User: What surface of the target does this minibinder cover? The target is cytochrome b pre-mRNA-processing protein 3 from Methylobacteriaceae.

Target sequence: MIPGFLRRARERRRTIGTLHQRIGEAARRPDLYEVLGVPDTVEGRFEALSLHVILVLRRLGQLPPPADEVAQELIDSVFVQLDESLRELGVGDMGVSKRIKKLGASFYARAGAYGTALDAGDGRGLAAALARNVLAQEDATPAEGLAAYVRASADSLGTQDLDALLNQGPRFAAMPQEISP

Starting binder: MPEWVLNLLKRRLRRYVAAARAAGEPDDSVLSDEEIEEFFEEARANGGRFTPKQQEILEKAFEAMFRR

Co-folded model of the target and the binder:
Amino acid sequence: MIPGFLRRARERRRTIGTLHQRIGEAARRPDLYEVLGVPDTVEGRFEALSLHVILVLRRLGQLPPPADEVAQELIDSVFVQLDESLRELGVGDMGVSKRIKKLGASFYARAGAYGTALDAGDGRGLAAALARNVLAQEDATPAEGLAAYVRASADSLGTQDLDALLNQGPRFAAMPQEISP
Amino acid sequence: MPEWVLNLLKRRLRRYVAAARAAGEPDDSVLSDEEIEEFFEEARANGGRFTPKQQEILEKAFEAMFRR
């Protein structure tokens, strides 16, 4: 399965597209907005998508090749779709380029911030980063639920190898009240 | 900056450089393999932070994915 993915570009694009779609579905779950405090705005939806992509990328970074190629293709898929969305909204070529540069820089900065906090087990630092980046708040307390979700999702993803991620899809955490051993 | 984030950026820069070289683009951001390694070693030494020049090069590599 996976070697065939690498050899055939059409099958590779289809496999990555499915992964991207499943991550998008997870990032659109209503409880993120209704319970965990993510703003239901264009900006909040992008931050939620970015957050879920980052969690999958982090897991892919722990897996052997070709997970690194999958990670790169996933990032490409996300930003190609963003480019297409901006153009459909009527943003001109130079405006799309400038926005993509800014969003790209923000994306990698978030990956750095969330990844560092997750790696260190720094729950307070994670909540603070999520509050600032996703909730647009300086107070970390409103992001404590989202931080717990993010850590539980990282743990769930940690049980999946590459085949599971691609064929079964990434498993993110249930709502906080359903996270029990 | 987690190593896996730096590795994602390095892989993107390598892809950009390979494409730019094949296209014959004259650009100060077309780095040798050795220069790419030094690029990221410098960032690691700087706490995972990039200089303004390094940031410009990474932005070019990211933007290039939209050229046809």
């Amino acid at each position: 399965m996976i070697p065939g993915f690498l050899r055939r570009a059409r099958e590779r694009r289809r496999t990555i597209g499915t992964l991207h779609q499943r991550i998008g579905e997870a990032a659109r779950r209503p409880d993120l907005y209704e319970v965990l405090g993510v703003p239901d705005t264009v900006e909040g939806r992008f931050e939620a998508l970015s957050l879920h992509v980052i969690l999958v990328l982090r897991r892919l970074g722990q897996l052997p090749p070709p997970a690194d190629e999958v990670a790169q293709e996933l990032i490409d898929s996300v930003f190609v779709q963003l480019d297409e969305s901006l153009r459909e909204l009527g943003v001109g070529d130079m405006g799309v380029s400038k926005r993509i540069k800014k969003l790209g820089a923000s994306f990698y900065a978030r990956a750095g911030a969330y990844g560092t906090a997750l790696d260190a087990g720094d729950g307070r630092g994670l909540a603070a980063a999520l509050a600032r980046n996703v909730l647009a708040q300086e107070d970390a307390t409103p992001a404590e639920g989202l931080a717990a979700y993010v850590r539980a999702s990282a743990d769930s993803l940690g049980t999946q190898d590459l085949d599971a991620l691609l064929n079964q899809g990434p498993r993110f955490a249930a709502m906080p009240q359903e996270i029990s051993p | 900056m987690p190593e896996w984030v730096l590795n994602l950026l390095k892989r993107r820069l390598r892809r950009y450089v390979a494409a730019a070289r094949a296209a014959g683009e004259p650009d100060d951001s077309v780095l040798s393999d050795e220069e790419i390694e030094e690029f990221f070693e410098e960032a690691r030494a700087n706490g995972g932070r990039f200089t303004p020049k390094q940031q410009e090069i990474l932005e070019k590599a990211f933007e290039a994915m939209f050229r046809r």

Reply: It covers a helical face, with nonpolar target residues such as L57, I75, F79 and Y108 bordered by charged ones such as D68, D76 and K101. The binder meets it mainly through helices 1 and 3. Every structure and effect here is computed, from a model's assessment of the interface, and none is measured.

User: In the first trial, does swapping F62→L and F66→Y in the binder weaken binding?

Reply: Yes, predicted binding falls sharply. Both helix 3 rings originally touch the target's F79 and I100. The variant cannot be placed reliably, so its contacts offer no explanation. The start remains the best design so far.

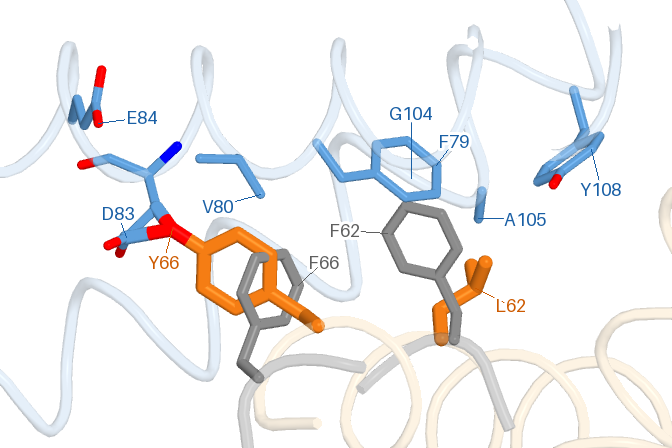
F62→L and F66→Y near target F79, D83 and Y108, with old side chains gray, new ones orange and target residues blue. In every panel, a dashed line is a polar contact in that particular model; a bond that most other predictions lack is treated as absent in the text.

User: I'm deciding whether to order R11→N with F62→M. Does it bind better or worse than the start?

Reply: Worse; predicted binding drops. In helix 1, the shorter, neutral N11 loses arginine's salt bridge to the target's D68. The binder shifts, M62 meets target F46 instead of the patch around F79, and binder E63 loses its hydrogen bond to S97. Either swap could be responsible, and neither is kept.

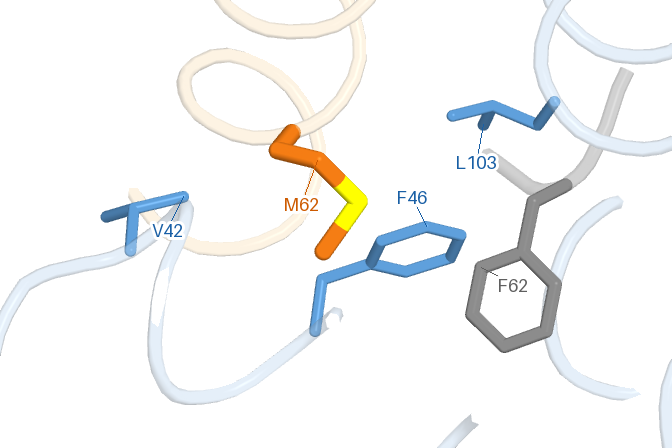
F62→M near target V42, F46 and L103, with the old binder laid onto the new pose.

User: For K60→R, F66→Y and R67→F together, which way does binding move?

Reply: There is no clear predicted change. Position 60 in helix 3 stays off the target. Y66 keeps the old ring's contacts and adds hydrogen bonding to target D83 and the F79 backbone, while F67, in the tail, reaches S97. These additions bring no net gain, so the start stays.

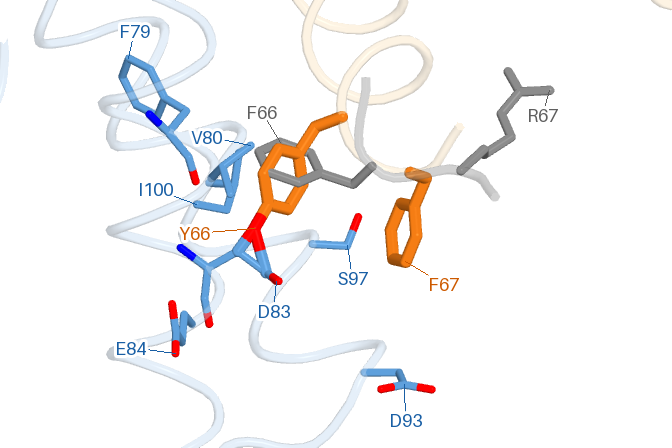
F66→Y and R67→F near target F79, D83 and S97.

User: Is the variant with L8→F, R12→N and F66→Q a poorer binder than the start?

Reply: Yes, it is predicted to be poorer. In helix 1, F8 trades target A71 for Y108, and N12 gives up a salt bridge to D76 and only grazes Q72. Q66 retains F79 and I100 but loses V80 and D83. Thinner packing may contribute, but the swaps cannot be separated, and all are dropped.

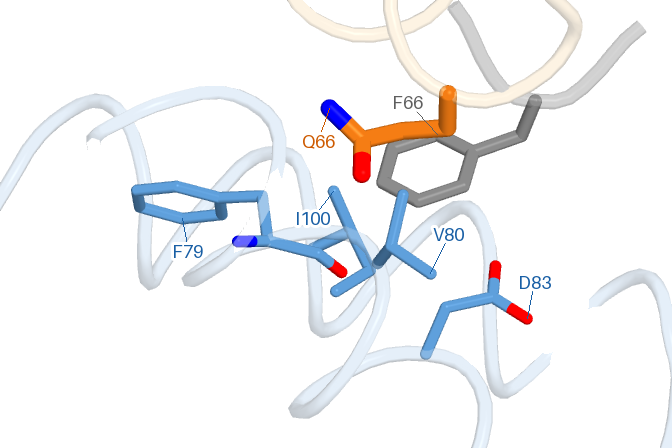
F66→Q beside target F79, V80, D83 and I100.

User: Does combining R12→L, R15→Q and V30→I weaken binding?

Reply: Yes, in the prediction it does. Both helix 1 arginines form salt bridges with the target's D76, whereas V30 lies in a loop off the interface. No dependable binding position emerges. Removing both charges beside D76 is a plausible cause, and the start stands.

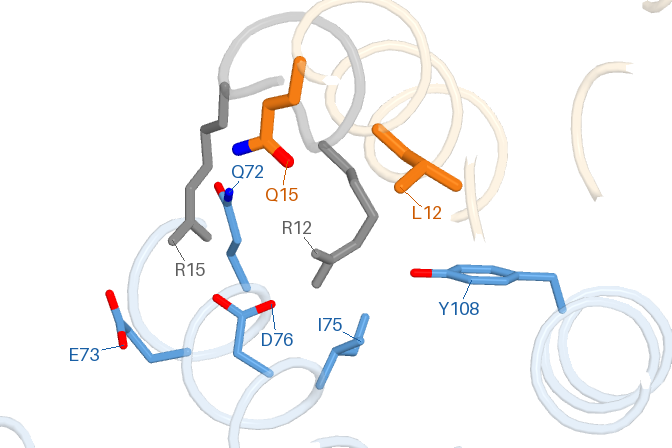
R12→L and R15→Q near target Q72, I75 and D76.

User: Would L8→F, R11→N and R15→D be worth ordering over the start?

Reply: No, predicted binding is far worse. These helix 1 swaps enlarge the leucine against target A71 and I75, remove the partner of D68, and put a negative charge where arginine paired with D76. Repulsion could contribute, though the modelled arrangement is too uncertain to show it. None carries forward.

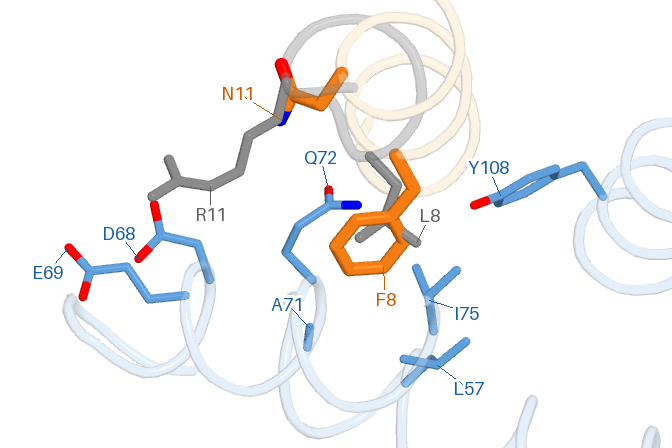
L8→F and R11→N near target D68, A71 and I75.

User: In which direction do R12→F and F66→Y take binding?

Reply: Upward: predicted binding improves. F12 loses arginine's salt bridge to the target's D76 and merely brushes Q72. Y66 now hydrogen-bonds to D76 while resting against F79. Its hydroxyl may take over the acid that R12 releases, which could explain why earlier trials with Y66, which retain R12, show no gain. Both swaps enter the best design so far.

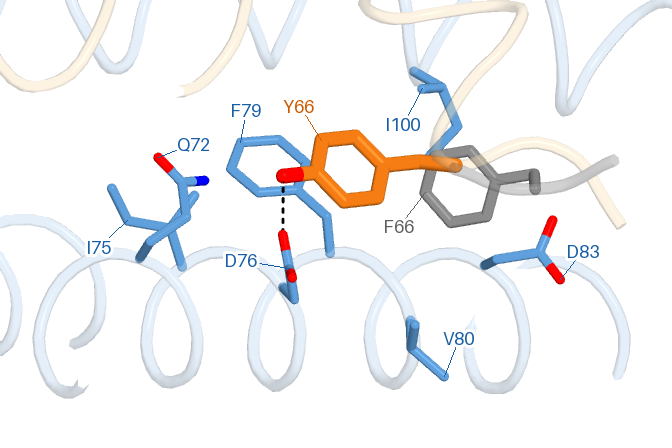
F66→Y among target D76, F79 and D83.

User: Is that design a poorer binder with W4→L and V5→M added?

Reply: Yes, far poorer by prediction. Early in helix 1, W4 lies against the target's L57 and R58; the smaller L4 touches A71 instead. M5 extends beyond A111 to L57, F107 and Y108, but binder M1 and P2 lose their contacts with G112 and G115. Losing the broad ring or displacing the chain's tip could be costly. Both swaps are discarded.

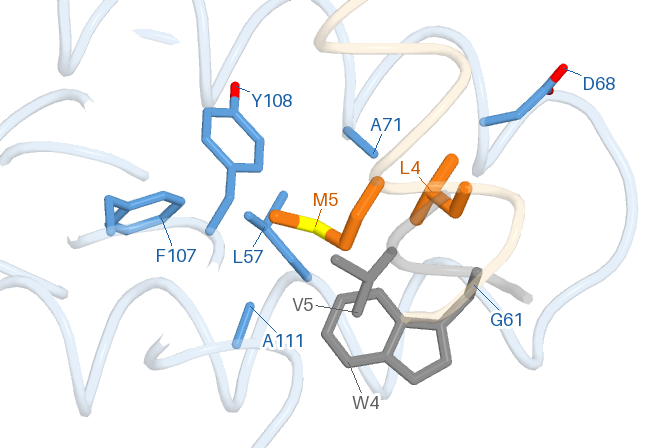
W4→L and V5→M near target L57, A71, Y108 and A111.

User: Do V5→I, R15→K and Y66→L weaken binding?

Reply: Yes, the model predicts a large loss and cannot settle on a placement. I5 adds bulk where valine meets target A111. K15 keeps the charge facing D76 but lacks arginine's forked tip, and L66 cannot supply tyrosine's hydrogen bond. Disturbing both partners of D76 may matter. The best design so far is unchanged.

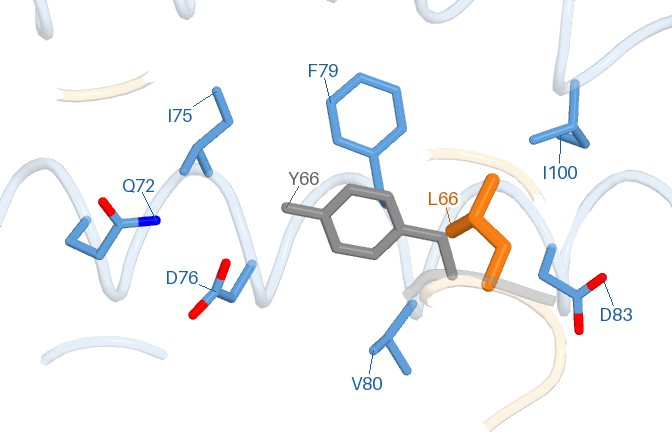
Y66→L near target D76, F79 and I100.

User: If I order P2→K with Y66→G, should I expect better or worse binding than the best design so far?

Reply: Much worse, according to the prediction. P2, just before helix 1, sits against the target's G112 and G115, where a compact ring probably fits better than a long, charged chain. Glycine removes the side chain at 66 and tends to destabilize helices. With no trustworthy complex, these remain inferences, and neither swap is retained.

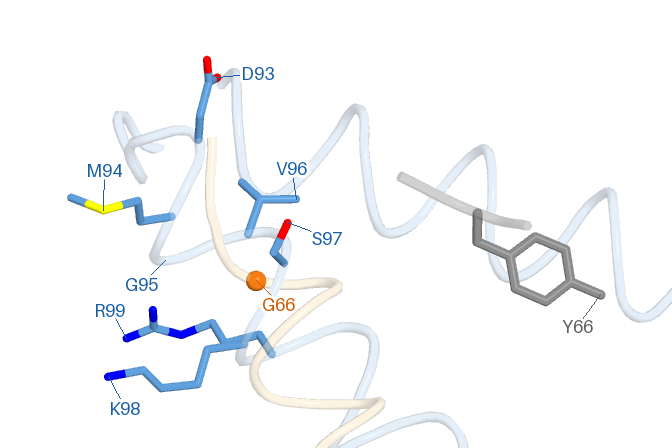
Y66→G with target D93, V96 and S97, the variant laid onto the earlier design's pose.

User: Which way does binding go with L9→M, R15→Y and Y66→F?

Reply: Steeply downward in the prediction. L9 in helix 1 normally touches the target's Y108, and methionine is a more flexible substitute. The other swaps remove the charge and the hydroxyl that engage D76. That is a possible cause, though the variant's position is unresolved. All are set aside.

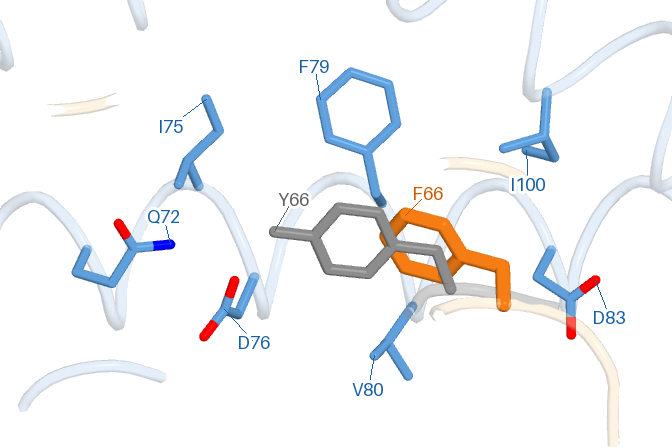
Y66→F near target I75, D76 and F79.

User: Is R15→A with E63→D a poorer binder than the best design so far?

Reply: Yes, its predicted binding is poorer. A15 loses the D76 salt bridge and no longer reaches the target, and binder L8 loses A71. In helix 3, D63 stays against S97 and K101 and gains a hydrogen bond to S97. The missing arginine seems the likelier cause, so that extra bond is no guarantee of improvement. Neither swap stays.

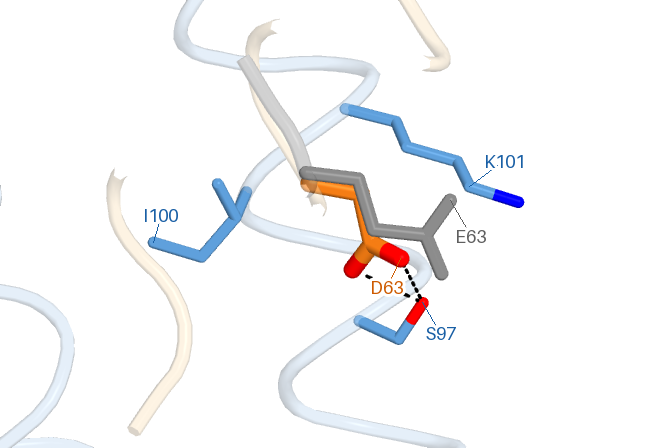
E63→D beside target S97, I100 and K101.

User: Does the combination of F62→H, Y66→F and R68→F weaken binding?

Reply: Yes, modelled binding weakens. The more polar H62 keeps target G104 and Y108 and adds F79. F66 still touches D76 and F79 but cannot make the hydrogen bond. At the binder's end, F68 trades a salt bridge with D83 for a backbone hydrogen bond to R87. Losing bonds to both acids may explain the decline, and the swaps are left behind.

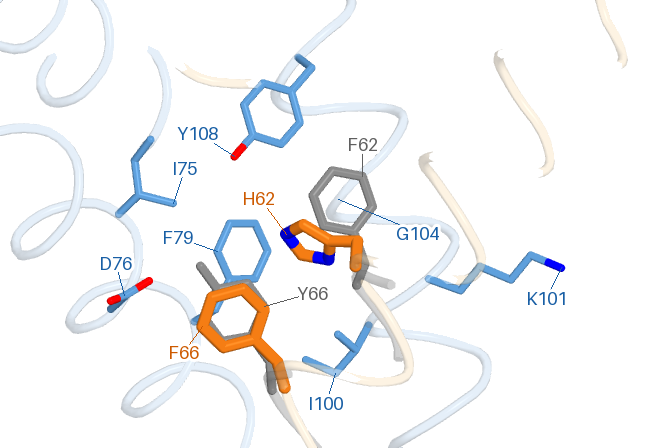
F62→H and Y66→F near target D76, F79, G104 and Y108.

User: I'm considering ordering F12→M with E59→D. Is it better or worse than the best design so far?

Reply: Neither; predicted binding is about the same. M12 only skims the target's Q72, as the ring does, suggesting that position 12 need not be aromatic. D59 in helix 3 stays against K101 and adds a hydrogen bond to Y108 without evident benefit. Neither is adopted.

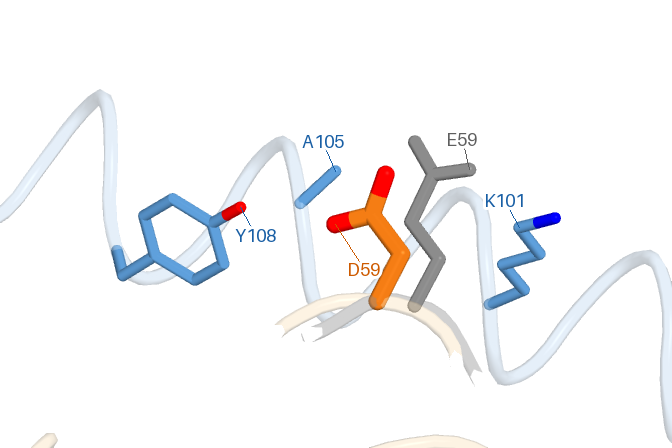
E59→D near target K101, A105 and Y108.

User: What direction does binding take with P2→E and L8→Q?

Reply: Downward, by a large predicted margin. A charge replaces the proline against target G112 and G115, and a polar amide replaces the leucine against A71 and I75. Both seem ill suited to these nonpolar contacts, though the model finds no convincing fit to inspect. The best design so far holds.

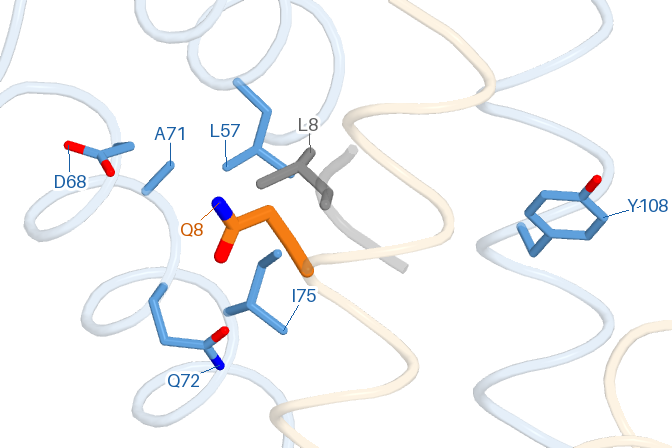
L8→Q near target A71, Q72 and I75.

User: Is A43→V with R67→F a poorer binder than the best design so far?

Reply: No, it is predicted to be better. Position 43 in helix 2 makes no lasting target contact either way. F67 gives up arginine's hydrogen bond to target S97 and lies against L82, D83, L86 and K101, while binder F12 gains Y108. Burying the ring beside leucines may help, but V43 could act indirectly, and F67 brings no gain in the earlier combination. Both swaps carry forward.

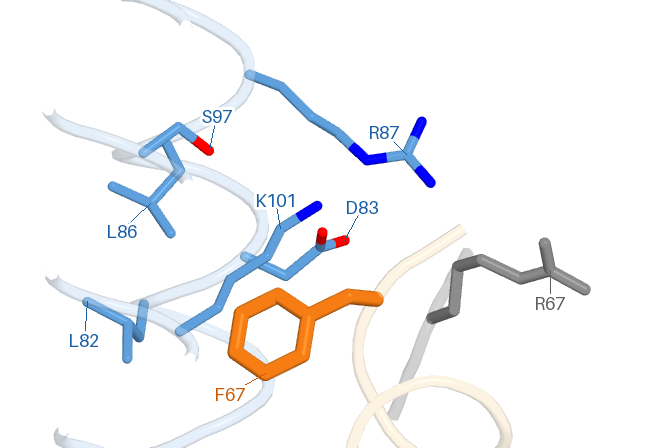
R67→F among target L82, D83, L86 and K101.

User: Does adding F12→L, F40→L and F62→L weaken binding?

Reply: No, it strengthens predicted binding. L12 keeps the contact with target Y108, and position 40 in helix 2 remains off the interface. L62 retains G104 and A105 but loses F79, while binder L58 gains A105, and E59 and E63 gain K101. A smaller side chain may let helix 3 settle closer. L12 and L62 both appear in earlier losing trials, so their effects probably depend on the rest of the design. All three are kept.

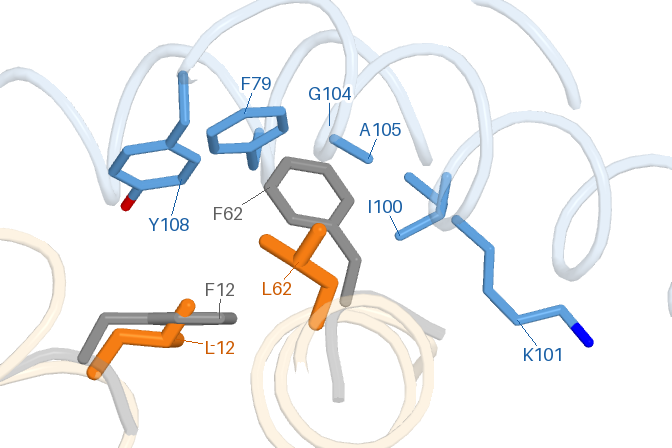
F12→L and F62→L near target F79, G104, A105 and Y108.

User: Which design is best overall, and what does this target want?

Reply: That last variant, with a confidently modelled interface and far better predicted binding than the start. It carries R12→L, F40→L, A43→V, F62→L, F66→Y and R67→F.

Final binder: MPEWVLNLLKRLLRRYVAAARAAGEPDDSVLSDEEIEEFLEEVRANGGRFTPKQQEILEKALEAMYFR

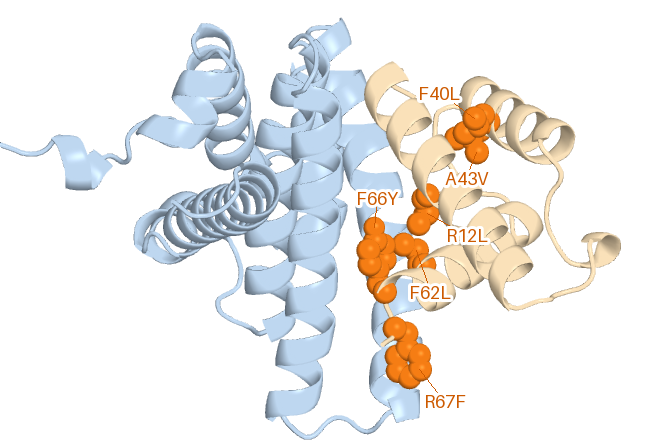
The whole final complex, with the target pale blue, the binder pale orange and side chains that differ from the start as orange spheres.

The predictions favor a nonpolar strip on binder helix 1: compact P2 just ahead of it against target G112 and G115, broad W4 against L57 and R58, V5 against A111, L8 against I75, and L9 and L12 against Y108. They also favor partners for the target's acids, with R11 pairing with D68, and both R15 and Y66 engaging D76.

On helix 3, they favor leucines at 58 and 62 over the small target residues around A105, and acidic side chains at 59 and 63 beside K101. A ring suits position 67, though its placement varies: in the final model it lies against D93, V96 and S97.

The predictions argue against charge at binder position 2, shrinking W4, making position 8 bulky or polar, replacing R11 or R15, and removing the hydroxyl of Y66. Every trial changes several residues, so these preferences are inferred from combinations.